Mutating a minibinder against a Bacteroidales type III pantothenate kinase

The binder covers a surface of this type III pantothenate kinase where loops run between strands and helices. Nonpolar side chains and exposed backbone make up much of the site, with charged residues, mostly basic, scattered among them. The binder is a helical protein of 71 residues. All structures and binding effects described here come from computation, not measurement.

Target sequence: MRVLTIDIGNTAVKGSVFEKGILIESILVEDLDARPFFPFIDRYRPGGAICCSVGRDPGAFLDEIGECVGKPVMRLSHETPLPIGVEYATPSTLGLDRIAAAAGASLVAEEVLVVDAGTAVTLDIVVRNRFLGGNISPGMRLRFRSLNRFTSRLPLVSATGDIPTFGYDTETAIRAGVVNGIVSEIVSAYKEARKRYPRIRLLLTGGDADFLAPYICRYGVKPVTAYSLVGKGLERIYLHAEKTDSLRSAADINSDNNNAKYKSLQSDI

Starting binder sequence: DDDDDEEIFSILVLSFEDYMLKNGKPSSEKELKKMVRESVREKREKGLLDEDIINEEKLRKMAKYFGYSDD

Here is the predicted structure of the unmutated complex.
């Protein structure tokens, strides 16, 4: 069965179709608009869909997608049955995209530092199928915008151009400070995590991942970029939640027939 | 150990999926193996990989994983 995953971020909507963990194709749209998805769904014919949304209310969008798929889109929530553990003091505040990324990361390695370099930079420790906590800081664009918006004289700068160790004019000073600052934050977190988890892998995702990877490499740290990490996590969660509902329904029927209880339905969940 | 080898394979799969998103899908097993080798070479040239993590066994596993192998 194919699963449509929909990651609604602050600035873009990313759809992906997966089959048995294999990414088939992705679509990226800027607006919360179902129309670009209709030919995508028609071509790949997913049997179900799951959505993760941060910030925007996707209601009408998801209704249109669900009609096209032929069943309601599953909305990831803090009530959704998860195939990973979550060790966070305030689970109901944990970003759903971070949960999804952790679920995907656990398929790759036993010990992972998950770095999502998007609107925010998140640095999450995922060990033996458990989310153990992590950090949130401003992403590259937010850091550039904050220097322009909250100071009287600093210009709006982008990452385009020379990025020296130390700036030699105002633009390179801002660019170096922002980019090297994020890179140093990631490298430092990785080195600290390795003290406790010597085999930990660095997975790098988000819109700025490809840009940041070579700068991280200059510190002798080898990030693995993963464009579809959230999508992989969403597929895993969808299949787990559907399996959990199916096992619950089968257990209810078999309990009535007195047969279900001696058969383990809980292996490796 | 065996766990490291499975993680290396998972990393290769993840890396090649990203490569295919940018460069398109192979049309055959032969083309898949060529594209995987090119993907690894590009990452080594950028300093993203220290060692050659690809071999014929891993190439066969990837061809099977992505459905390009008849066996």
């Amino acid at each position: 069965m194919r699963v449509l995953t929909i990651d609604i971020g602050n600035t873009a909507v990313k759809g992906s179709v997966f089959e048995k963990g294999i990414l088939i194709e992705s679509i990226l749209v800027e607006d919360l608009d179902a129309r670009p998805f209709f030919p995508f769904i028609d071509r790949y014919r997913p049997g179900g869909a799951i959505c993760c949304s941060v910030g925007r209310d996707p209601g009408a969008f998801l209704d249109e997608i669900g009609e096209c798929v032929g069943k309601p889109v599953m909305r990831l929530s803090h009530e959704t049955p998860l195939p990973i553990g979550v060790e966070y003091a305030t689970p109901s505040t944990l970003g759903l995209d971070r949960i999804a990324a952790a679920a995907g990361a656990s398929l790759v390695a036993e010990e992972v530092l998950v770095v999502d370099a998007g609107t925010a930079v998140t640095l999450d420790i995922v060990v033996r199928n458990r989310f153990l906590g992590g950090n949130i800081s401003p992403g590259m664009r937010l850091r550039f915008r904050s220097l322009n918006r909250f100071t009287s004289r600093l210009p709006l700068v982008s990452a385009t151009g020379d990025i020296p160790t130390f700036g030699y004019d105002t633009e390179t000073a801002i660019r170096a400070g922002v980019v090297n600052g994020i890179v140093s934050e990631i490298v430092s977190a990785y080195k600290e995590a390795r003290k406790r988890y010597p085999r930990i892998r660095l997975l790098l995702t988000g819109g700025d991942a490809d840009f940041l990877a070579p700068y991280i490499c200059r510190y002798g740290v080898k990030p693995v970029t993963a464009y579809s990490l959230v999508g992989k996590g969403l597929e895993r969660i969808y299949l787990h939640a559907e399996k959990t509902d199916s096992l619950r329904s089968a257990a209810d029927i078999n309990s009535d027939n007195n047969n279900a209880k001696y058969k383990s339905l809980q292996s490796d969940i | 150990d065996d766990d490291d080898d499975e993680e290396i394979f998972s990393i290769l799969v993840l890396s090649f999926e990203d490569y295919m998103l940018k460069n398109g899908k192979p049309s055959s097993e032969k083309e898949l193996k060529k594209m995987v080798r090119e993907s690894v070479r590009e990452k080594r040239e950028k300093g993203l990989l220290d060692e050659d993590i690809i071999n014929e066994e891993k190439l066969r596993k990837m061809a099977k994983y992505f459905g390009y192998s008849d066996d």

Binder helix 1 supplies most of the starting interface, from D4 beside target R199 to K22 beside target D210. The binder loop carrying L48 rests against target A213, C217 and P223, while Y65 and F66 of binder helix 3 cover target I22. Each variant is built on the running best, initially this starting design.

Variant E7S with F66L: predicted affinity falls sharply relative to the running best. Binder E7, in helix 1, lies against target A109, hydrogen-bonds to the backbone of target E110 and forms a salt bridge with target R201. Serine is uncharged and probably too short to do the same, while leucine at binder position 66 offers target I22 less surface. The variant has no reliable bound structure, so this pair alone cannot show which mutation is responsible.

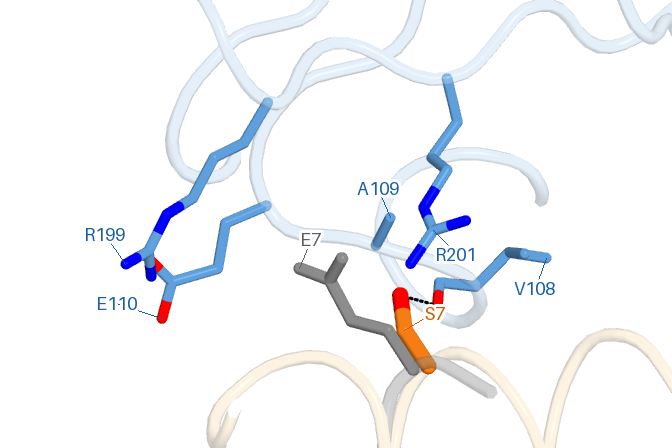
Binder mutation E7S, with the old side chain in gray, the new one in orange, and target A109, E110 and R201 among the residues in blue. These views use one predicted model apiece and draw its polar contacts as dashes; some don't hold up in repeat predictions, and the text doesn't count them.

Flag on K25I: a large predicted affinity loss. Binder K25, in the loop after helix 1, hydrogen-bonds to the backbone of target I24. An isoleucine side chain cannot donate that bond, which may explain the loss, although the variant's placement is too uncertain to read new contacts from.

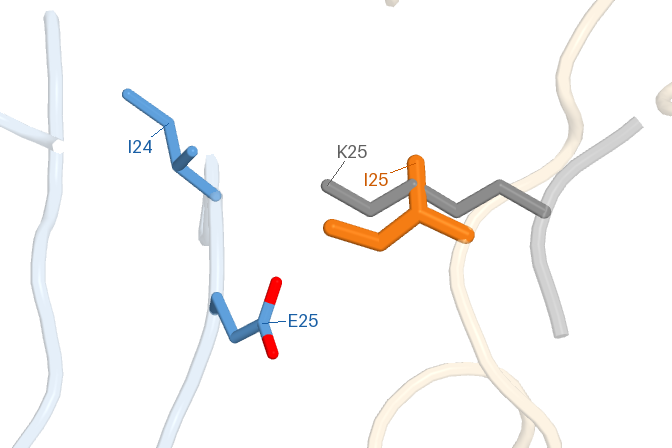
Binder mutation K25I beside target I24 and E25.

With E7S alone, the modelled grip on the target loosens greatly, and again no dependable binding mode emerges. This mutation is therefore damaging even with binder F66 intact. The likely reason is that glutamate supplies both the reach to the backbone of target E110 and the charge to pair with target R201.

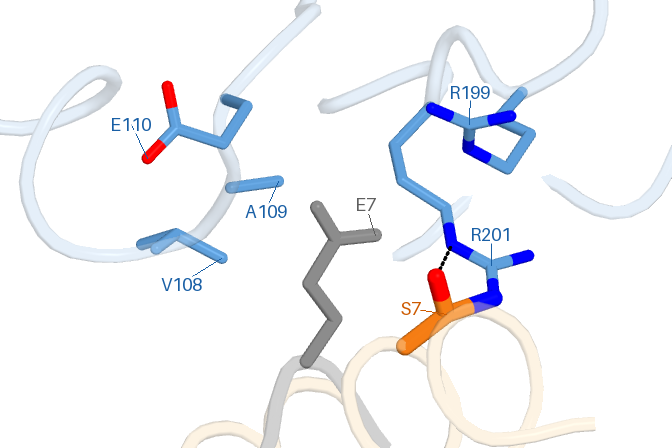
Binder mutation E7S near target V108, A109, E110, R199 and R201.

For the variant with N23H and L48F, the computed strength of binding shrinks. Binder position 23, in helix 1, makes no lasting target contact before or after. In the binder loop, F48 keeps leucine's contacts with target A213, C217 and P223 and adds target P214. Touching more of the target does not ensure a better design: the rigid ring may fit poorly, though its effect cannot be separated from the histidine's.

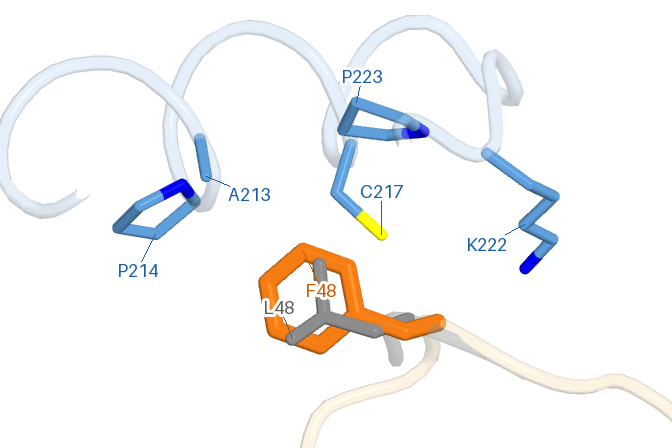
Binder mutation L48F with target A213, P214, C217 and P223.

L14D with L49A is predicted to impair binding severely. Binder L14, midway along helix 1, nestles against target V108, A226 and K232, whereas binder loop residue L49 only grazes target K222. The variant cannot be placed with confidence. Burying a carboxylate in largely nonpolar surroundings is a plausible cause, but trimming L49 may also contribute.

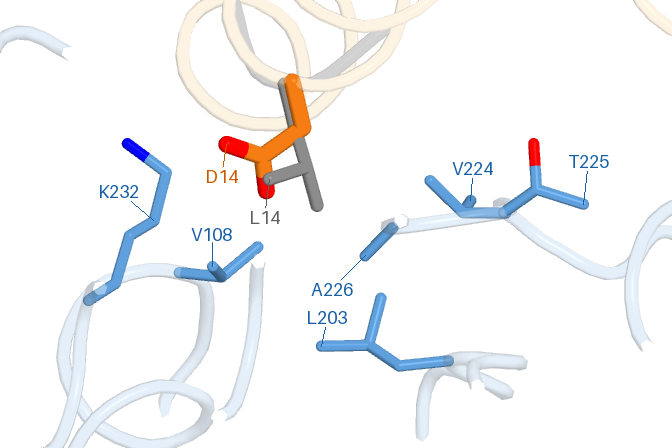
Binder mutation L14D, overlaid on the earlier design's pose, among target V108, A226 and K232.

After D18Y, the binder is expected to lose affinity relative to the running best. Binder D18, in helix 1, hydrogen-bonds to target T225 and the backbone of target A226 and Y227. Tyrosine still touches target T225 and Y227 but hydrogen-bonds to target D210 instead. A short carboxylate seems better suited to the polar groups of this target loop than a long aromatic side chain.

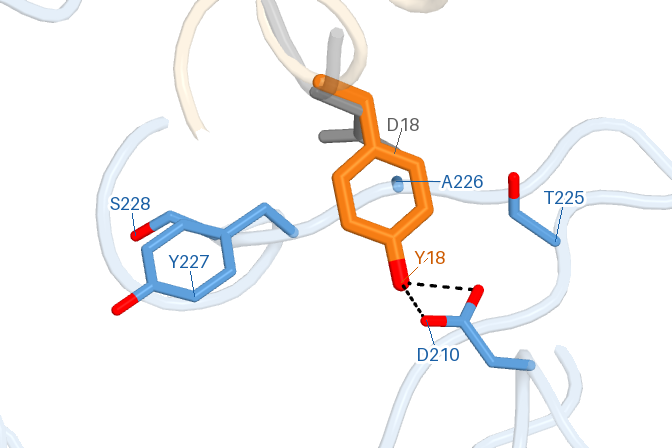
Binder mutation D18Y beside target D210, T225, A226 and Y227.

Variant L48E: predicted affinity decreases relative to the running best. The binder's new glutamate retains contact with target C217 but gives up target A213 and P223, suggesting that charge is unwelcome on this nonpolar patch. Other contacts shift too. Binder D50 settles against target K222, and binder D18 loses both its packing and its backbone hydrogen bond with target A226.

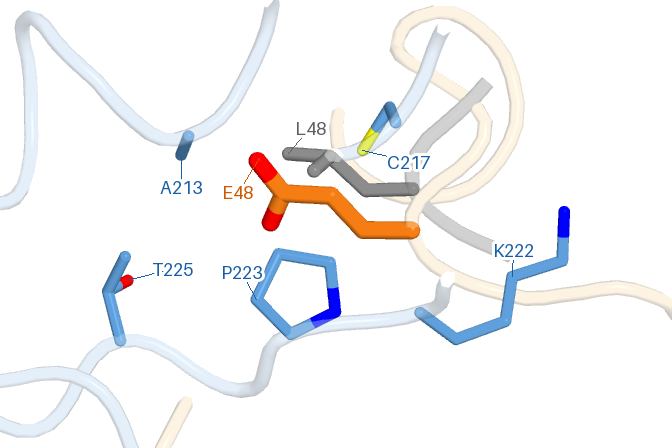
Binder mutation L48E near target A213, C217 and P223.

Flag on L21F: a predicted affinity loss. Binder L21, in helix 1, rests on target L23 and Y227. Phenylalanine keeps target Y227 but trades L23 for S26. Meanwhile binder D18 loses its hydrogen bond to the backbone of target A226 and sits near the like charge of target D210, and binder D50 gains packing with target K222. The larger ring may push the helix out of its preferred seat.

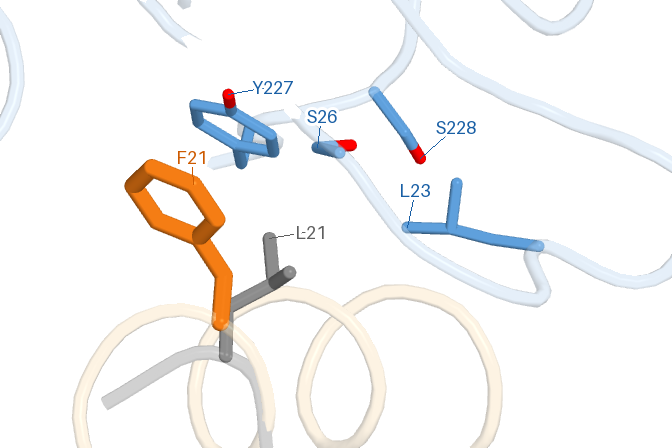
Binder mutation L21F with target L23, S26 and Y227.

The modelled grip of the I8F variant on the target loosens. Binder I8, in helix 1, only brushes target R201, and phenylalanine makes no persistent target contact. So small a change in contacts does not explain the loss.

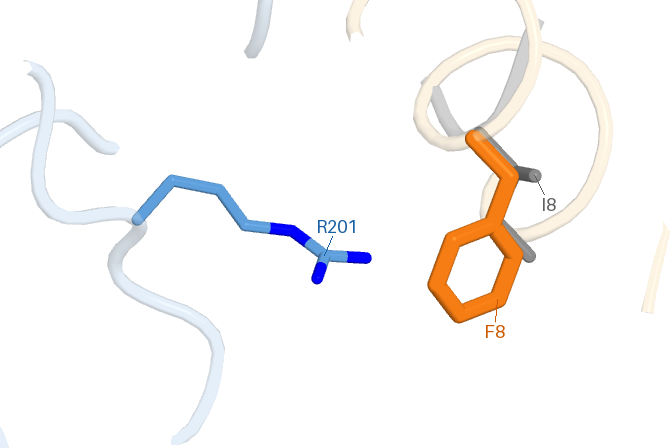
Binder mutation I8F near target R201.

For the I11F variant, the computed strength of binding declines. Binder I11, in helix 1, lies against target R201 and V224. Phenylalanine keeps both and also reaches target V108. No listed contact is lost, so the cause is uncertain, but a broad, rigid ring may be awkward in this space.

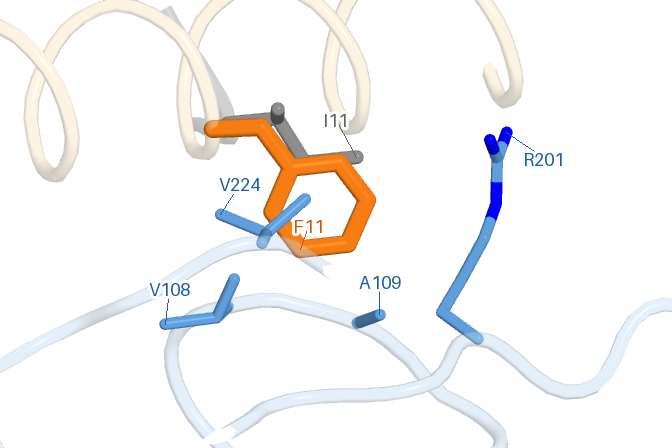
Binder mutation I11F among target V108, A109, R201 and V224.

K22Y appears, in the prediction, to impair binding. Binder K22, late in helix 1, forms a salt bridge with target D210, which tyrosine replaces with a hydrogen bond. A neutral ring probably complements this acidic spot less well than a flexible, positive side chain.

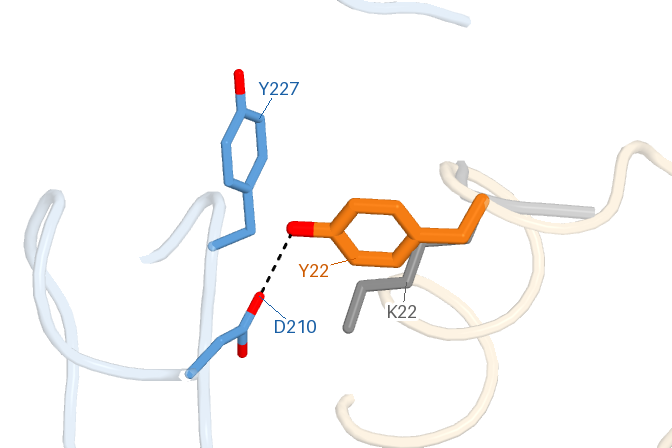
Binder mutation K22Y beside target D210 and Y227.

After K25V, the binder is expected to show a large loss in affinity, and its position on the target becomes uncertain. Like isoleucine, valine lacks a side-chain donor for the backbone of target I24. Both also branch close to the main chain, so a change in the binder loop's shape could add to the cost of the missing bond.

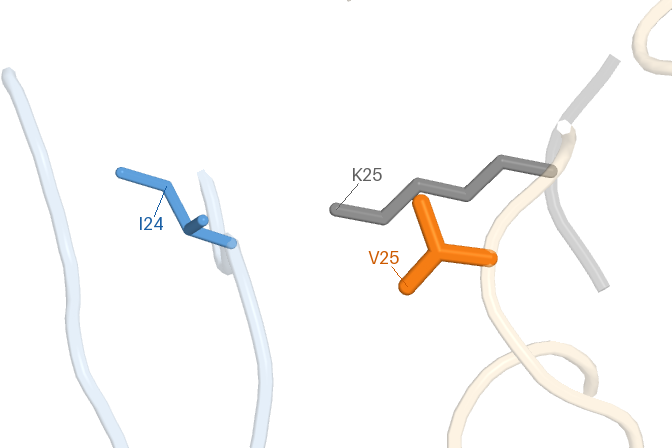
Binder mutation K25V near target I24.

Variant L14Y: predicted affinity drops far below that of the running best. No trustworthy complex remains to show what replaces leucine's packing with target V108, A226 and K232. Tyrosine is probably too bulky, and its hydroxyl too polar, for this spot. Together with the variant containing L14D, this suggests a need for a medium-sized nonpolar side chain.

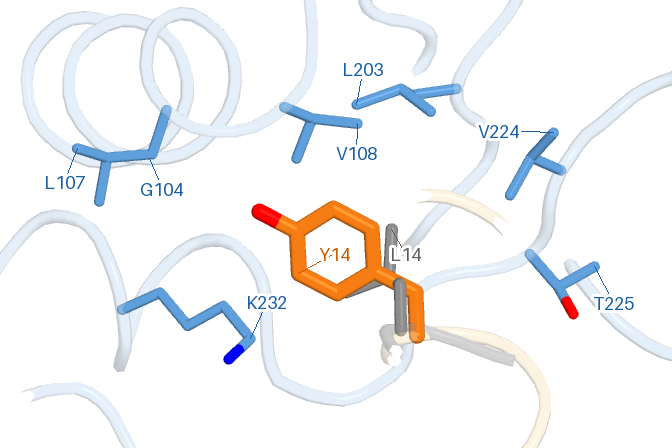
Binder mutation L14Y, overlaid on the earlier design's pose, among target L107, V108, L203, V224 and K232.

Flag on K46L: a predicted affinity gain. Binder K46, in helix 2, has no stable contact with the target, and leucine only just reaches target C217. It may extend the nonpolar surface beside binder L48, or suit the binder's own helix, but such a light touch does not fully explain the gain. K46L is carried forward into the new running best.

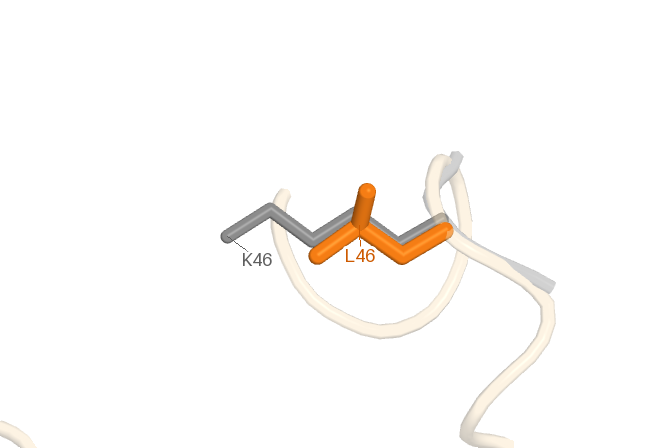
Binder mutation K46L, with no target residue close enough to be drawn.

With I11M and K22R, the modelled grip neither tightens nor loosens appreciably. Binder M11 preserves packing with target R201 and V224, and binder L14 picks up target L203. Binder R22 stays positive but no longer holds a salt bridge to target D210, so that bridge is dispensable in this combination. The mutations may each be neutral or may offset one another. Neither is kept.

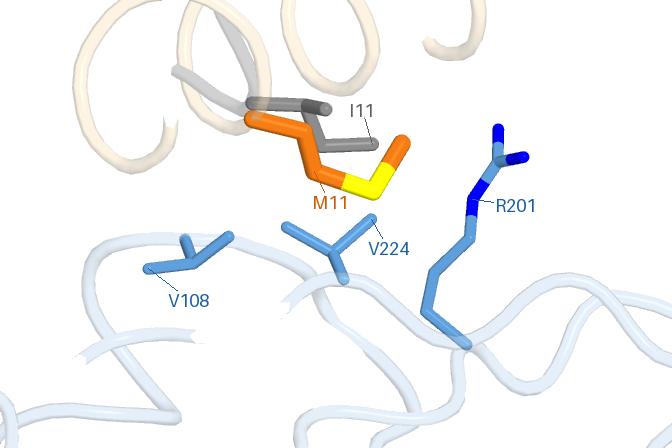
Binder mutation I11M with target V108, R201 and V224.

For the variant with L48M and I54L, the computed strength of binding grows. Binder M48 stays on target A213 and C217 and exchanges target P223 for T225. Methionine is nonpolar and flexible, and may follow this surface better than leucine, a rigid ring or a charged glutamate. Binder loop position 54 has no sustained target contact in either form but could affect the loop's shape, so the credit belongs to the pair. Both join K46L in the running best.

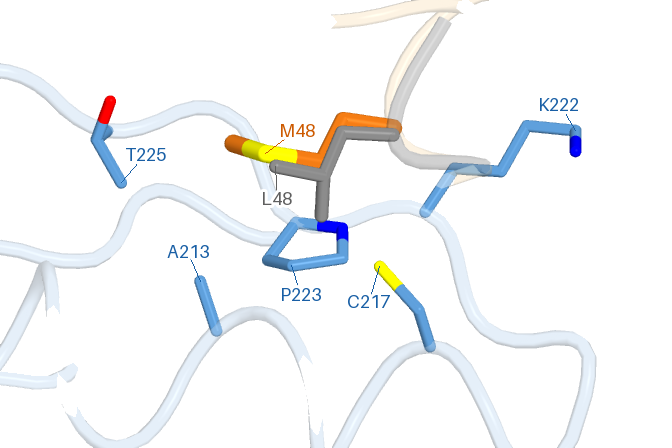
Binder mutation L48M beside target A213, C217, P223 and T225.

D3S appears to have essentially no effect on predicted binding. At the start of binder helix 1, aspartate and serine alike make only glancing contact with target R199. The salt bridge to that arginine comes from binder D4, which probably makes the neighboring charge unnecessary. The mutation is not kept.

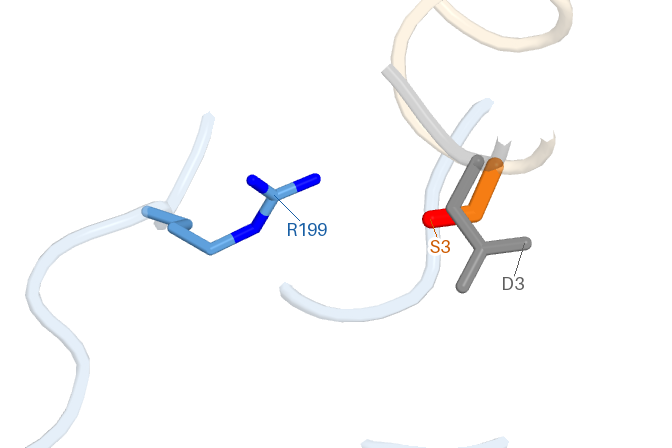
Binder mutation D3S near target R199.

The best design overall carries K46L, L48M and I54L. It is predicted to bind far better than the starting design, and its interface is modelled with confidence.

Final binder sequence: DDDDDEEIFSILVLSFEDYMLKNGKPSSEKELKKMVRESVREKRELGMLDEDILNEEKLRKMAKYFGYSDD

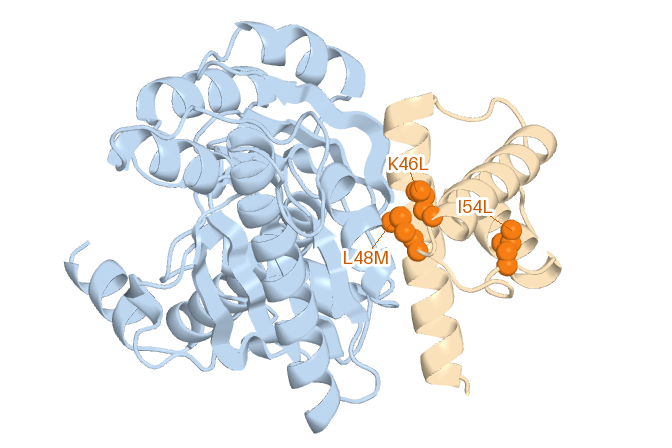
The whole final complex, with the target in pale blue, the binder in pale orange and the side chains that differ from the start as orange spheres.

The predictions favor a binder whose helix 1 combines moderately sized nonpolar side chains with well-placed polar ones. On the nonpolar side, they favor binder L14 against target V108, A226 and K232, binder L21 against target L23 and Y227, and isoleucine, or perhaps methionine, at binder position 11. On the polar side, they favor binder E7 for target R201 and the E110 backbone, binder D18 for target T225 and the Y227 backbone, and, just past the helix, binder K25 for the backbone of target I24. Lysine is preferred to tyrosine at binder position 22. Binder D4, S10, E17, G47, D50, Y65 and F66 also contact the target, though none is tested alone.

Near target A213 and C217, the predictions favor nonaromatic, nonpolar side chains: leucine at binder position 46, and methionine at 48 together with leucine at 54. They disfavor glutamate at binder position 48, serine at 7 and branched nonpolar residues at 25. They also disfavor the aromatic replacements tried at binder positions 8, 11, 14, 18, 21 and 22, even where a ring reaches more of the target.